# A minibinder against UPF0122 protein H0Z39_03105

The target is UPF0122 protein H0Z39_03105 from Bacillota, or possibly one domain of it: MADEKVLDKFTWINLLYDFYGPLLTGRQRELFELYYKQDLSLGEIAEHHGISRQGVYDTIGRSVASLESYEKKLGLAQRFIRECGDLEEALIILSMPQYCKDENLVRVRDILQRMLEPGPKQ

The starting design is a minibinder of 66 residues: MRSLEAALRFYEQGRRFAREALERFDRFEASRGSGNSPEDKEALMEFIEERLEVLKEMRELLKELR

The predicted pose of the binder on its target:
């Protein structure tokens, strides 16, 4: 289950990249991966590409902004987190030895019913 | 583009999952008074576990398609 309170910006941004990376330009993906996946410093990336550190910083910043903009429009990454977390919670509730209280089962039903309406917002 | 299409198809199938899961949930609730509850609960849990695994595998597939 994703823990939103412990989930740092790097983890969130990498999840966005998993969904929306194909929508970035080739240059954006290349610099993003060097920084976020390969853990190169801005200076190392700048040397590799023969550009300034500020240019690298700006390109990576625009890449992250684009990923966040796509997520604002499509919501696919947040939906992944929500559905995984909800299913994990349902399993925890169902696995409890004393799960027979109606309030616990109402919660499981609510989780499943929410998934019936996963369509786009109207 | 292929990765987004895969994700959208996966989420489109989520309504079918939800209907099937609610049917199993209803069987589990109905059976709590009849003695079949442990088997119906296990069937529901296994169905939910399958979906959770598919969600996690979808994310891994997206990494390979980009």
């Amino acid at each position: 289950m994703a823990d939103e309170k412990v989930l740092d910006k790097f983890t969130w941004i990498n999840l966005l990249y998993d969904f929306y990376g194909p929508l970035l330009t080739g240059r954006q993906r290349e610099l993003f991966e060097l920084y976020y996946k390969q853990d190169l410093s801005l200076g190392e990336i700048a040397e590799h590409h023969g550009i300034s550190r500020q240019g690298v910083y700006d390109t990576i910043g625009r890449s992250v902004a684009s990923l966040e903009s796509y997520e604002k429009k499509l919501g696919l990454a947040q939906r992944f987190i929500r559905e995984c977390g909800d299913l994990e919670e349902a399993l925890i509730i169902l696995s409890m030895p004393q799960y027979c209280k109606d309030e616990n089962l109402v919660r499981v039903r609510d989780i499943l019913q929410r998934m019936l309406e996963p369509g786009p917002k109207q | 583009m292929r990765s987004l299409e895969a994700a959208l198809r996966f989420y489109e199938q989520g309504r079918r999952f939800a209907r099937e899961a609610l049917e199993r949930f209803d069987r589990f609730e109905a059976s709590r008074g009849s003695g079949n509850s442990p088997e119906d609960k296990e069937a529901l849990m296994e169905f939910i576990e399958e979906r959770l695994e598919v969600l996690k595998e979808m994310r891994e597939l997206l990494k390979e398609l980009r």

The site is a long, mostly helical surface. Target Phe19, Leu23, Leu76 and Phe80 form one end, Cys84, Leu87, Leu91 and Leu94 continue along one side, and Leu105, Leu112, Met115 and Leu116 line the other. The binder lays two helices across it and forms salt bridges with target Asp18, Glu83, Asp102 and Arg109.

All structures and outcomes here are computed, so experiments might show something different. Each variant mutates the binder and is compared with the running best, initially the starting design.

## p.Tyr11Val and p.Phe25Leu

Binder Tyr11 hydrogen-bonds to the backbone of target Leu76 and Phe80, while Phe25 lies against target Leu105, Val108, Arg109 and Leu112. With both mutations present, the binder's predicted grip stays about the same, and the running best stands.

Val11 keeps only target Arg79, and Leu25 only target Val108 and Arg109. Binder Phe10 gains contact with target Arg79, Phe80 and Glu83, which may compensate.

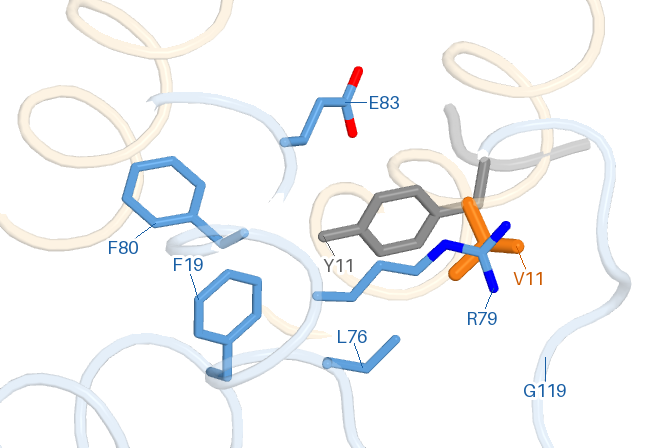
The p.Tyr11Val site, with the old side chain in gray, the new in orange, and target residues including Leu76, Arg79 and Phe80 in blue. Here and below, any dashes link polar atoms that lie close in one sampled model; some don't hold up in repeat predictions, and the text doesn't count them.

## p.Glu49Pro and p.Met58Pro

In the binder's second helix, Glu49 touches target Leu91, and Met58 touches target Phe19 and Phe80. The computed call on this pair: far worse.

Pro49 still meets Leu91, and Pro58 meets target Asp18 and Phe19. Proline lacks a backbone hydrogen-bond donor, so the likely cost is a destabilized helix.

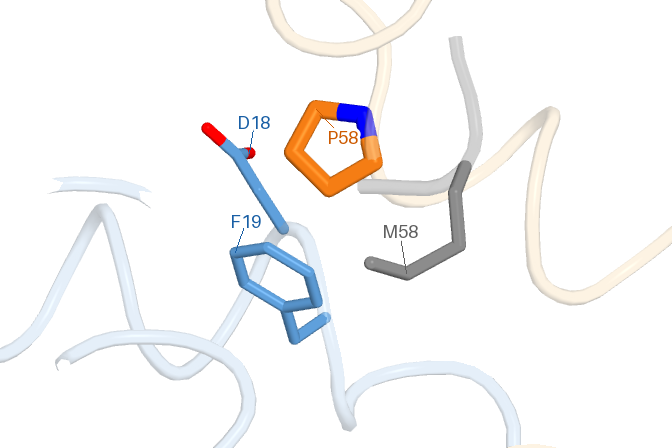
p.Met58Pro beside target Asp18 and Phe19, with the old binder overlaid on the new pose.

## p.Phe25Tyr and p.Met45Lys

This variant alters binder Phe25, beside target Val108 and Leu112, and Met45, which rests on target Leu91, Leu94 and Ser95. Predicted binding is greatly diminished.

The binder can no longer be placed reliably. Both mutations bring polar groups to hydrophobic surfaces, and either could be responsible.

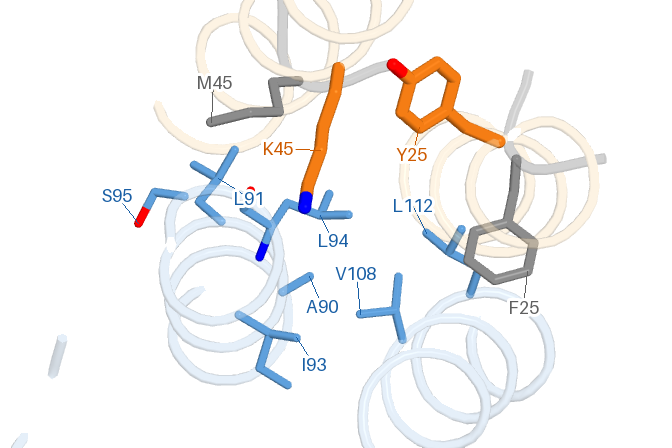
p.Phe25Tyr and p.Met45Lys overlaid on the earlier pose, near target Leu91, Leu94, Val108 and Leu112.

## p.Tyr11Phe and p.Arg15Lys

Binder Tyr11 bonds to the target backbone through its hydroxyl, and Arg15 leans on target Leu116. Given these mutations, the binder's hold is expected to stay much the same, and neither is kept.

Phe11 loses the hydroxyl but contacts target Phe19, Leu76, Arg79 and Phe80, while Lys15 only grazes the target. Ring packing may be enough at position 11.

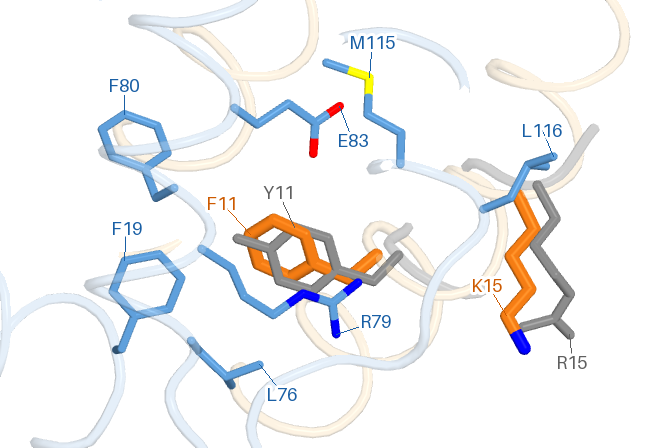
p.Tyr11Phe and p.Arg15Lys with target Phe19, Leu76, Arg79, Phe80 and Leu116.

## p.Arg32Asn and p.Ile48Ala

Arg32, in the binder's loop, forms a salt bridge with target Asp102 and a hydrogen bond to the backbone of target Cys100. Binder Ile48 sits against target Leu87 and Leu91. The prediction for the pair: much worse.

No dependable pose emerges. Asparagine gives up the charge and alanine most of the hydrophobic bulk, so two separate anchors may be lost.

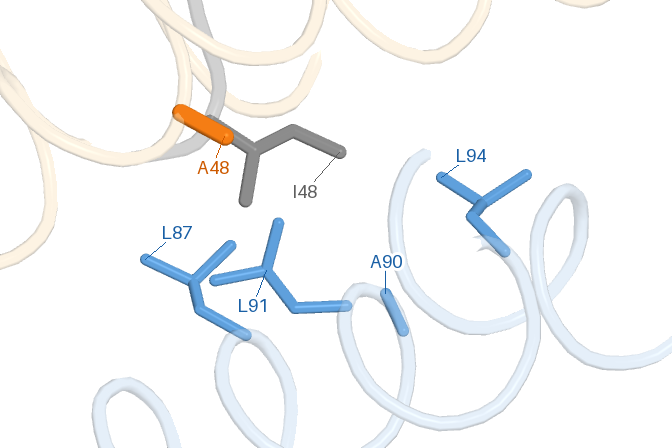
p.Ile48Ala superposed on the earlier pose, facing target Leu87, Ala90, Leu91 and Leu94.

## p.Ala21Leu and p.Arg66Ile

Here the mutations fall on binder Ala21, against target Leu112, and the terminal Arg66, which pairs with target Asp18. Modelled binding drops sharply.

Leu21 still touches Leu112, and Ile66 meets target Tyr17, Asp18, Gly21 and Pro22 without a salt bridge. Binder Phe17 loses target Leu87. Crowding at position 21 is plausible, though the contacts do not settle the cause.

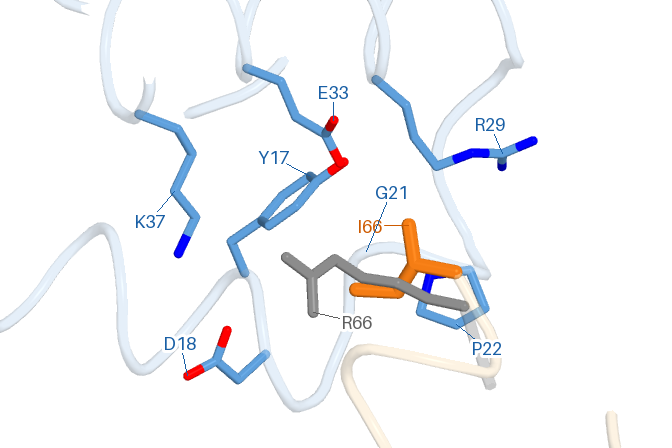
p.Arg66Ile among target Tyr17, Asp18, Gly21 and Pro22.

## p.Leu4Gln and p.Leu55Met

Binder Leu4 touches target Tyr20 and Leu23, and Leu55 touches target Glu83 and Cys84. With both replaced, the predicted grip holds about level, and the starting design remains the running best.

Gln4 makes no lasting contact, while Met55 reaches target Phe80 and Cys84. Binder Tyr11 loses its bonds to the target backbone, but new packing by binder Ser3 and Phe10 may offset the losses.

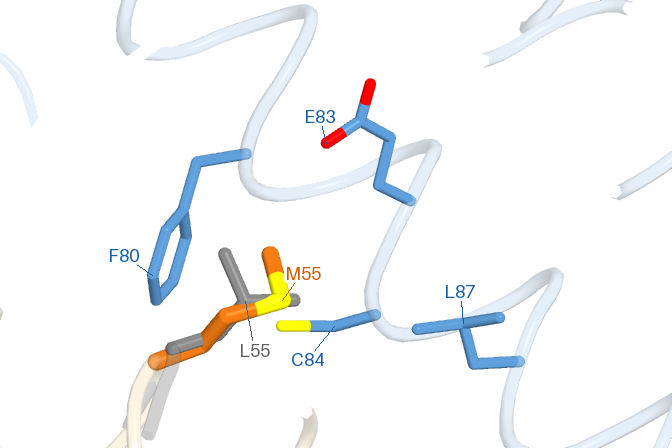
p.Leu55Met with target Phe80, Glu83, Cys84 and Leu87.

## p.Leu55Pro and p.Lys56Arg

Binder Leu55 lies on target Glu83 and Cys84, whereas Lys56 only brushes target Phe80 and Glu88. The modelled verdict: far worse.

The binder's placement becomes uncertain. A proline within the helix is a likelier cause than the conservative exchange beside it, although neither is tested alone.

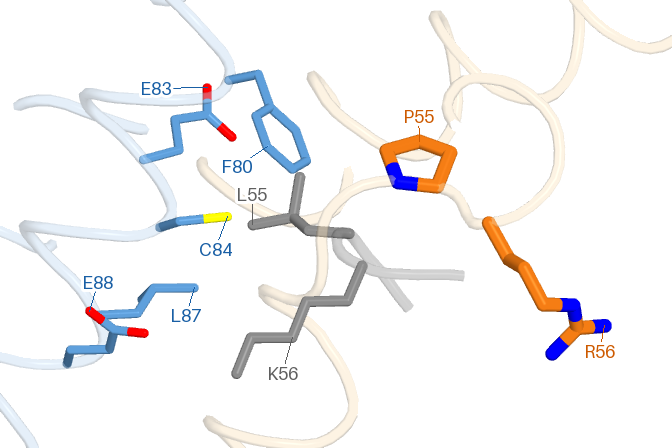
p.Leu55Pro and p.Lys56Arg overlaid on the earlier pose, by target Phe80, Cys84 and Glu88.

## p.Ser3Phe and p.Ala18Gly

This variant changes binder Ser3, which skims target Phe19 and Pro22, and Ala18, which contacts target Met115 and Leu116. Predicted binding is enhanced, and both mutations pass into the new running best.

Phe3 settles against target Phe19, Tyr20, Leu23, Leu74 and Leu76 as binder Leu4 loses its contacts there. Binder Ala7 and Phe10 also gain target Leu76. Gly18 hardly reaches the target, so the ring's coverage of a hydrophobic patch is a plausible explanation, but the gain belongs to the pair.

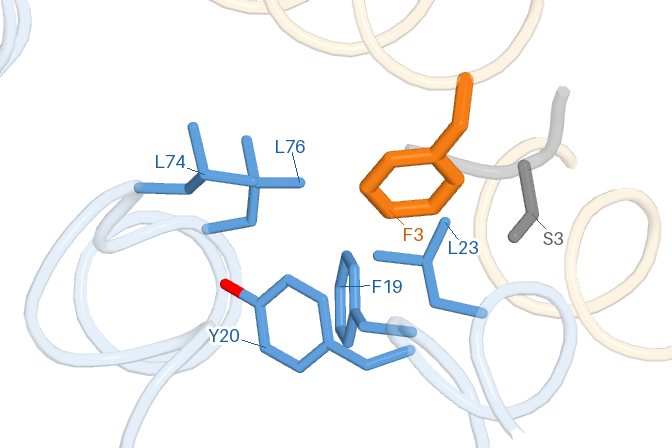
p.Ser3Phe with target Phe19, Tyr20, Leu23, Leu74 and Leu76, the old binder overlaid on the new pose.

## p.Met45Glu and p.Ile48Phe

Binder Met45 and Ile48 together cover target Leu87, Leu91 and Leu94. With these mutations present, the binder's hold is predicted to loosen greatly.

No trustworthy pose results. Glutamate would put a charge against leucines, as lysine would at the same position, and phenylalanine may be too bulky for position 48.

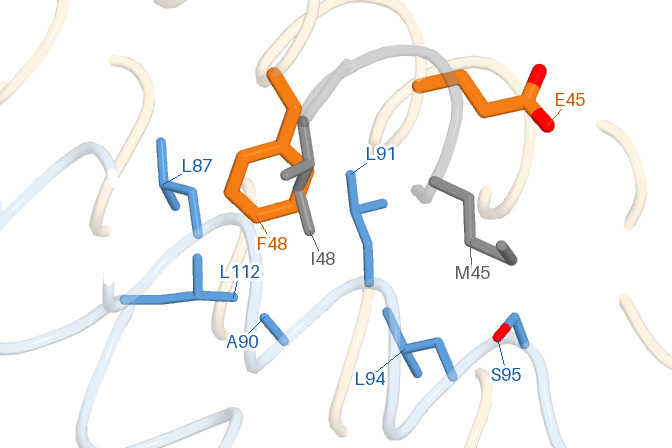
p.Met45Glu and p.Ile48Phe superposed on the earlier pose, along target Leu87, Leu91 and Leu94.

## p.Gln13Ser and p.Glu29Val

In the running best, binder Gln13 has no stable target partner and Glu29 only grazes target Leu105. The computed call: little difference, so neither mutation is kept.

Neither new side chain engages the target steadily, which suggests that these positions contribute little in this design.

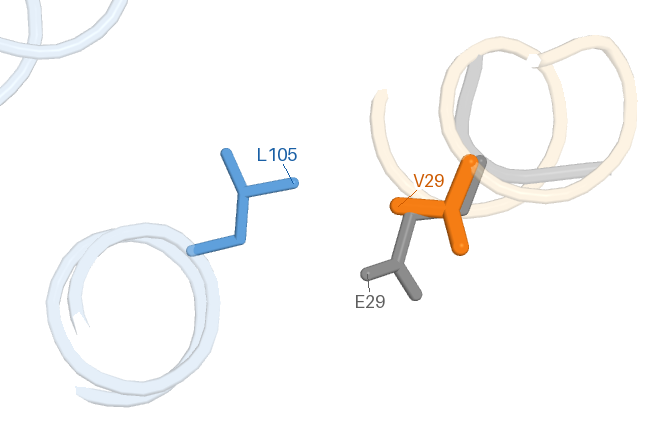
p.Glu29Val near target Leu105.

## p.Arg51Gln and p.Leu62Phe

Under examination are binder Arg51, which pairs with target Glu83 and touches target Leu87, and Leu62, which rests on target Phe19. Modelled binding improves, and both mutations join the running best.

Gln51 keeps Leu87 without the salt bridge, and Phe62 spans target Phe19 and Leu76. Binder Phe3 trades those two residues for target Pro22, while binder Phe10 gains target Phe80. Fuller aromatic packing may outweigh the lost charge pair, though the two mutations are not separated.

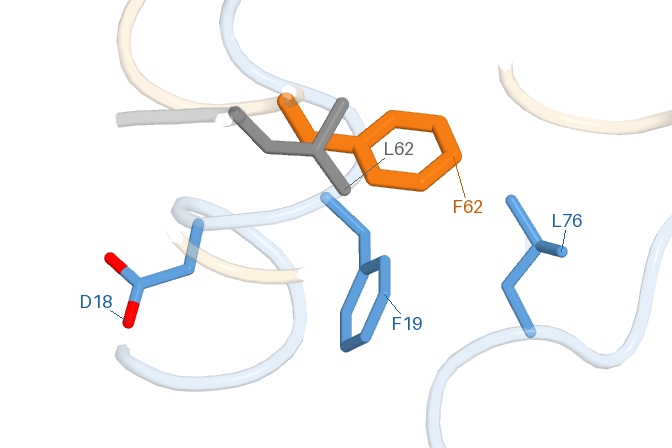
p.Leu62Phe with target Asp18, Phe19 and Leu76.

## p.Tyr11Phe and p.Phe25Leu

Binder Tyr11 now hydrogen-bonds to the backbone of target Leu74 and Gly75, and Phe25 retains its original partners. With both mutated, the predicted hold stays about level, and the running best is unchanged.

Phe11 still lies against target Leu76, Arg79, Gly119 and Pro120. Leu25 loses target Leu105, which binder Glu29 picks up along with a salt bridge to target Arg109. Again, hydrophobic side chains appear sufficient at both positions.

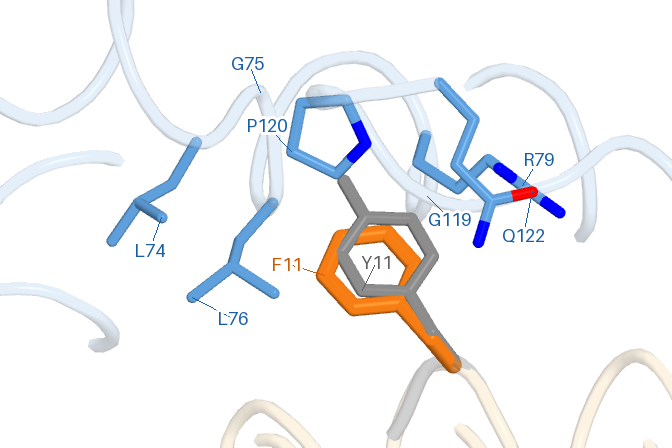
p.Tyr11Phe among target Leu74, Gly75, Leu76, Arg79 and Pro120.

## p.Arg32Lys and p.Leu52Gln

Binder Arg32 pairs with target Asp102, and Leu52 sits on target Cys84, Leu87 and Glu88. The predicted verdict: much worse.

The complex has no reliable arrangement. Lysine preserves the charge, so suspicion falls more on polar glutamine in a packed position, although arginine's shape could also matter.

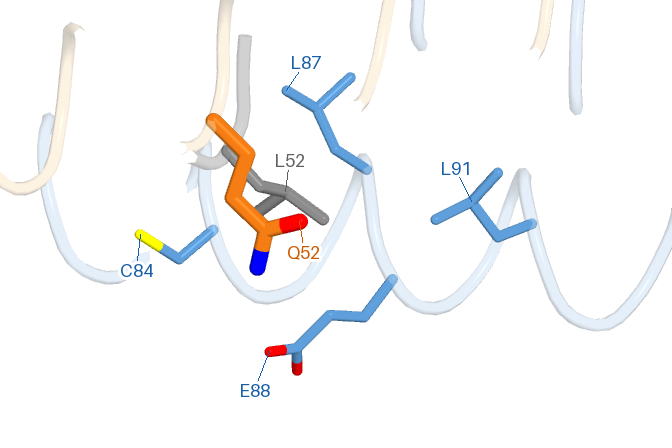
p.Leu52Gln overlaid on the earlier pose, beside target Cys84, Leu87, Glu88 and Leu91.

## p.Phe17Leu and p.Leu55Glu

This variant replaces binder Phe17, which bridges target Leu87, Leu112 and Met115, and Leu55, now against target Phe80, Glu83 and Cys84. Predicted binding is severely weakened.

The pose is unresolved. Leucine may underfill the ring's space, and glutamate, unlike the methionine tolerated earlier, would bring a negative charge close to target Glu83.

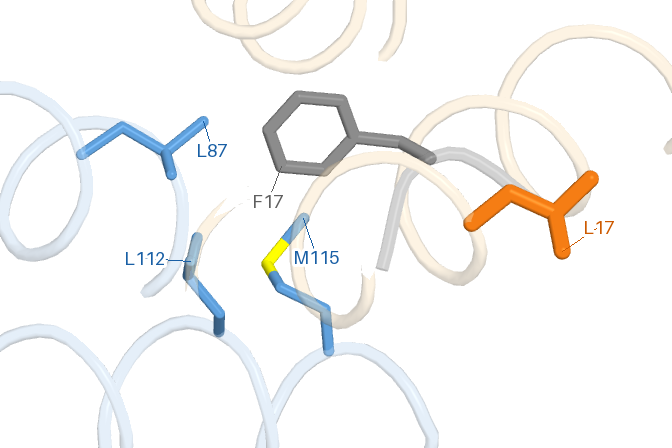
p.Phe17Leu superposed on the earlier pose, with target Leu87, Leu112 and Met115.

## p.Phe3Met and p.Lys56Pro

Binder Phe3 covers target Tyr20, Pro22, Leu23 and Leu74, while Lys56 scarcely reaches target Phe80. Given both mutations, the binder's grip is expected to slacken greatly.

No clear binding mode remains. Proline could disrupt the helix even from a peripheral position, and losing the ring may add to the cost.

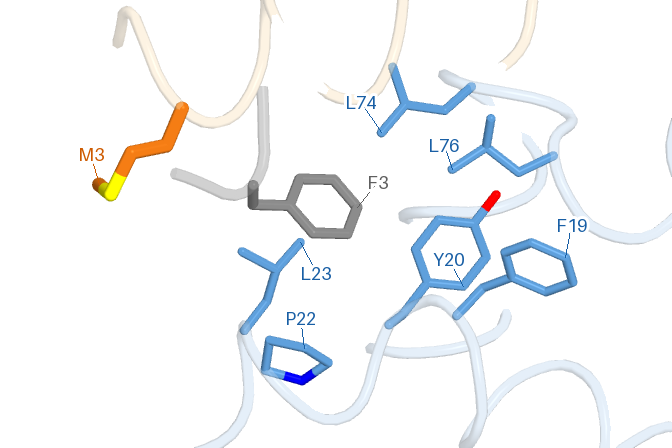
p.Phe3Met overlaid on the earlier pose, near target Tyr20, Pro22, Leu23 and Leu74.

## p.Ala7Ile and p.Arg15Glu

Binder Ala7 touches target Leu76, and Arg15 touches target Leu116. The computed call on these two: far worse.

The binder finds no dependable placement. Isoleucine may crowd a close fit, and glutamate may be repelled by nearby target Glu117.

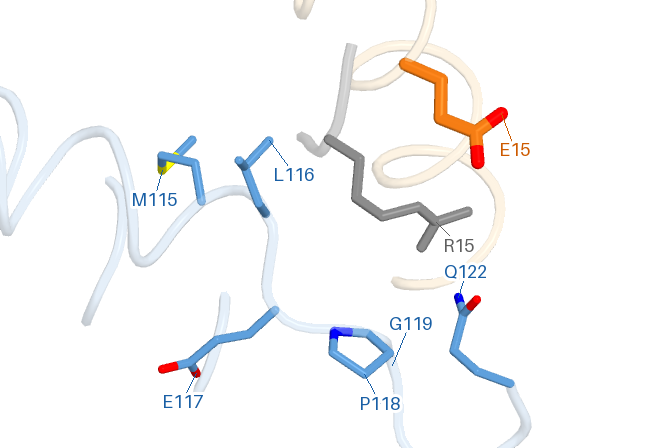
p.Arg15Glu superposed on the earlier pose, by target Met115, Leu116 and Glu117.

## p.Phe25Tyr and p.Arg66His

Here the mutations affect binder Phe25, on the patch around target Val108, and Arg66, now against target Tyr17, Gly21, Pro22 and Arg29. Modelled binding is greatly diminished.

The pose shifts, leaving Tyr25 with only glancing contacts and His66 with no steady ones. Binder Asp26 loses its salt bridge to target Arg109. Both variants carrying Tyr25 fare badly, suggesting that its hydroxyl is poorly accommodated, but each has a second mutation.

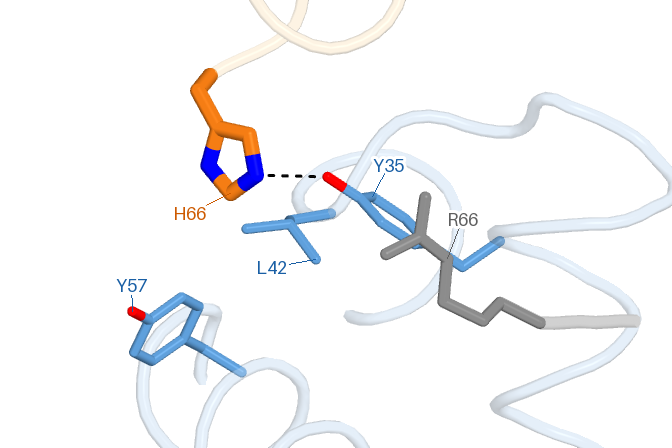
p.Arg66His with target Tyr35, Leu42 and Tyr57, the old binder overlaid on the new pose.

## The design with p.Ser3Phe, p.Ala18Gly, p.Arg51Gln and p.Leu62Phe

The overall best carries these four mutations. Its interface is modelled with confidence, and it is predicted to bind far better than the starting design.

Its sequence is: MRFLEAALRFYEQGRRFGREALERFDRFEASRGSGNSPEDKEALMEFIEEQLEVLKEMRELFKELR

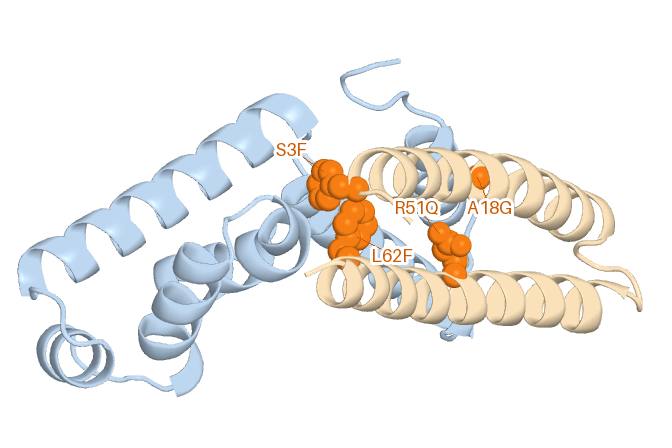
The whole final complex, with the target in pale blue, the binder in pale orange and the side chains that differ from the start as orange spheres.

## What this target wants from a binder

The predictions favor a continuous hydrophobic face on two intact helices. Binder Met45, Ile48, Leu52 and Leu55 follow the target helix from Phe80 to Ser95, while binder Phe17, Ala21, Leu22 and Phe25 cover the surface around target Leu112. Aromatic rings at binder positions 3 and 62, each introduced with a partner mutation, join Phe10 on the patch around target Phe19, Leu23 and Leu76. At the edges, binder Asp26, Arg32 and Arg59 pair with target Arg109, Asp102 and Asp18, respectively.

The modelled binder tolerates valine or phenylalanine at 11, leucine at 25 and methionine at 55. Positions 4, 13 and 29 also accept the changes tried, and the salt bridge at 51 appears dispensable.

Because the mutations come in pairs, the cautions are inferences. The predictions favor keeping proline out of the second helix, polar or charged groups away from positions 25, 45, 52 and 55, and negative charge away from 15. They also favor leaving 7 and 21 small, 17 aromatic and 48 a medium-sized aliphatic residue, and retaining Arg66, since both variants that replace it fare far worse.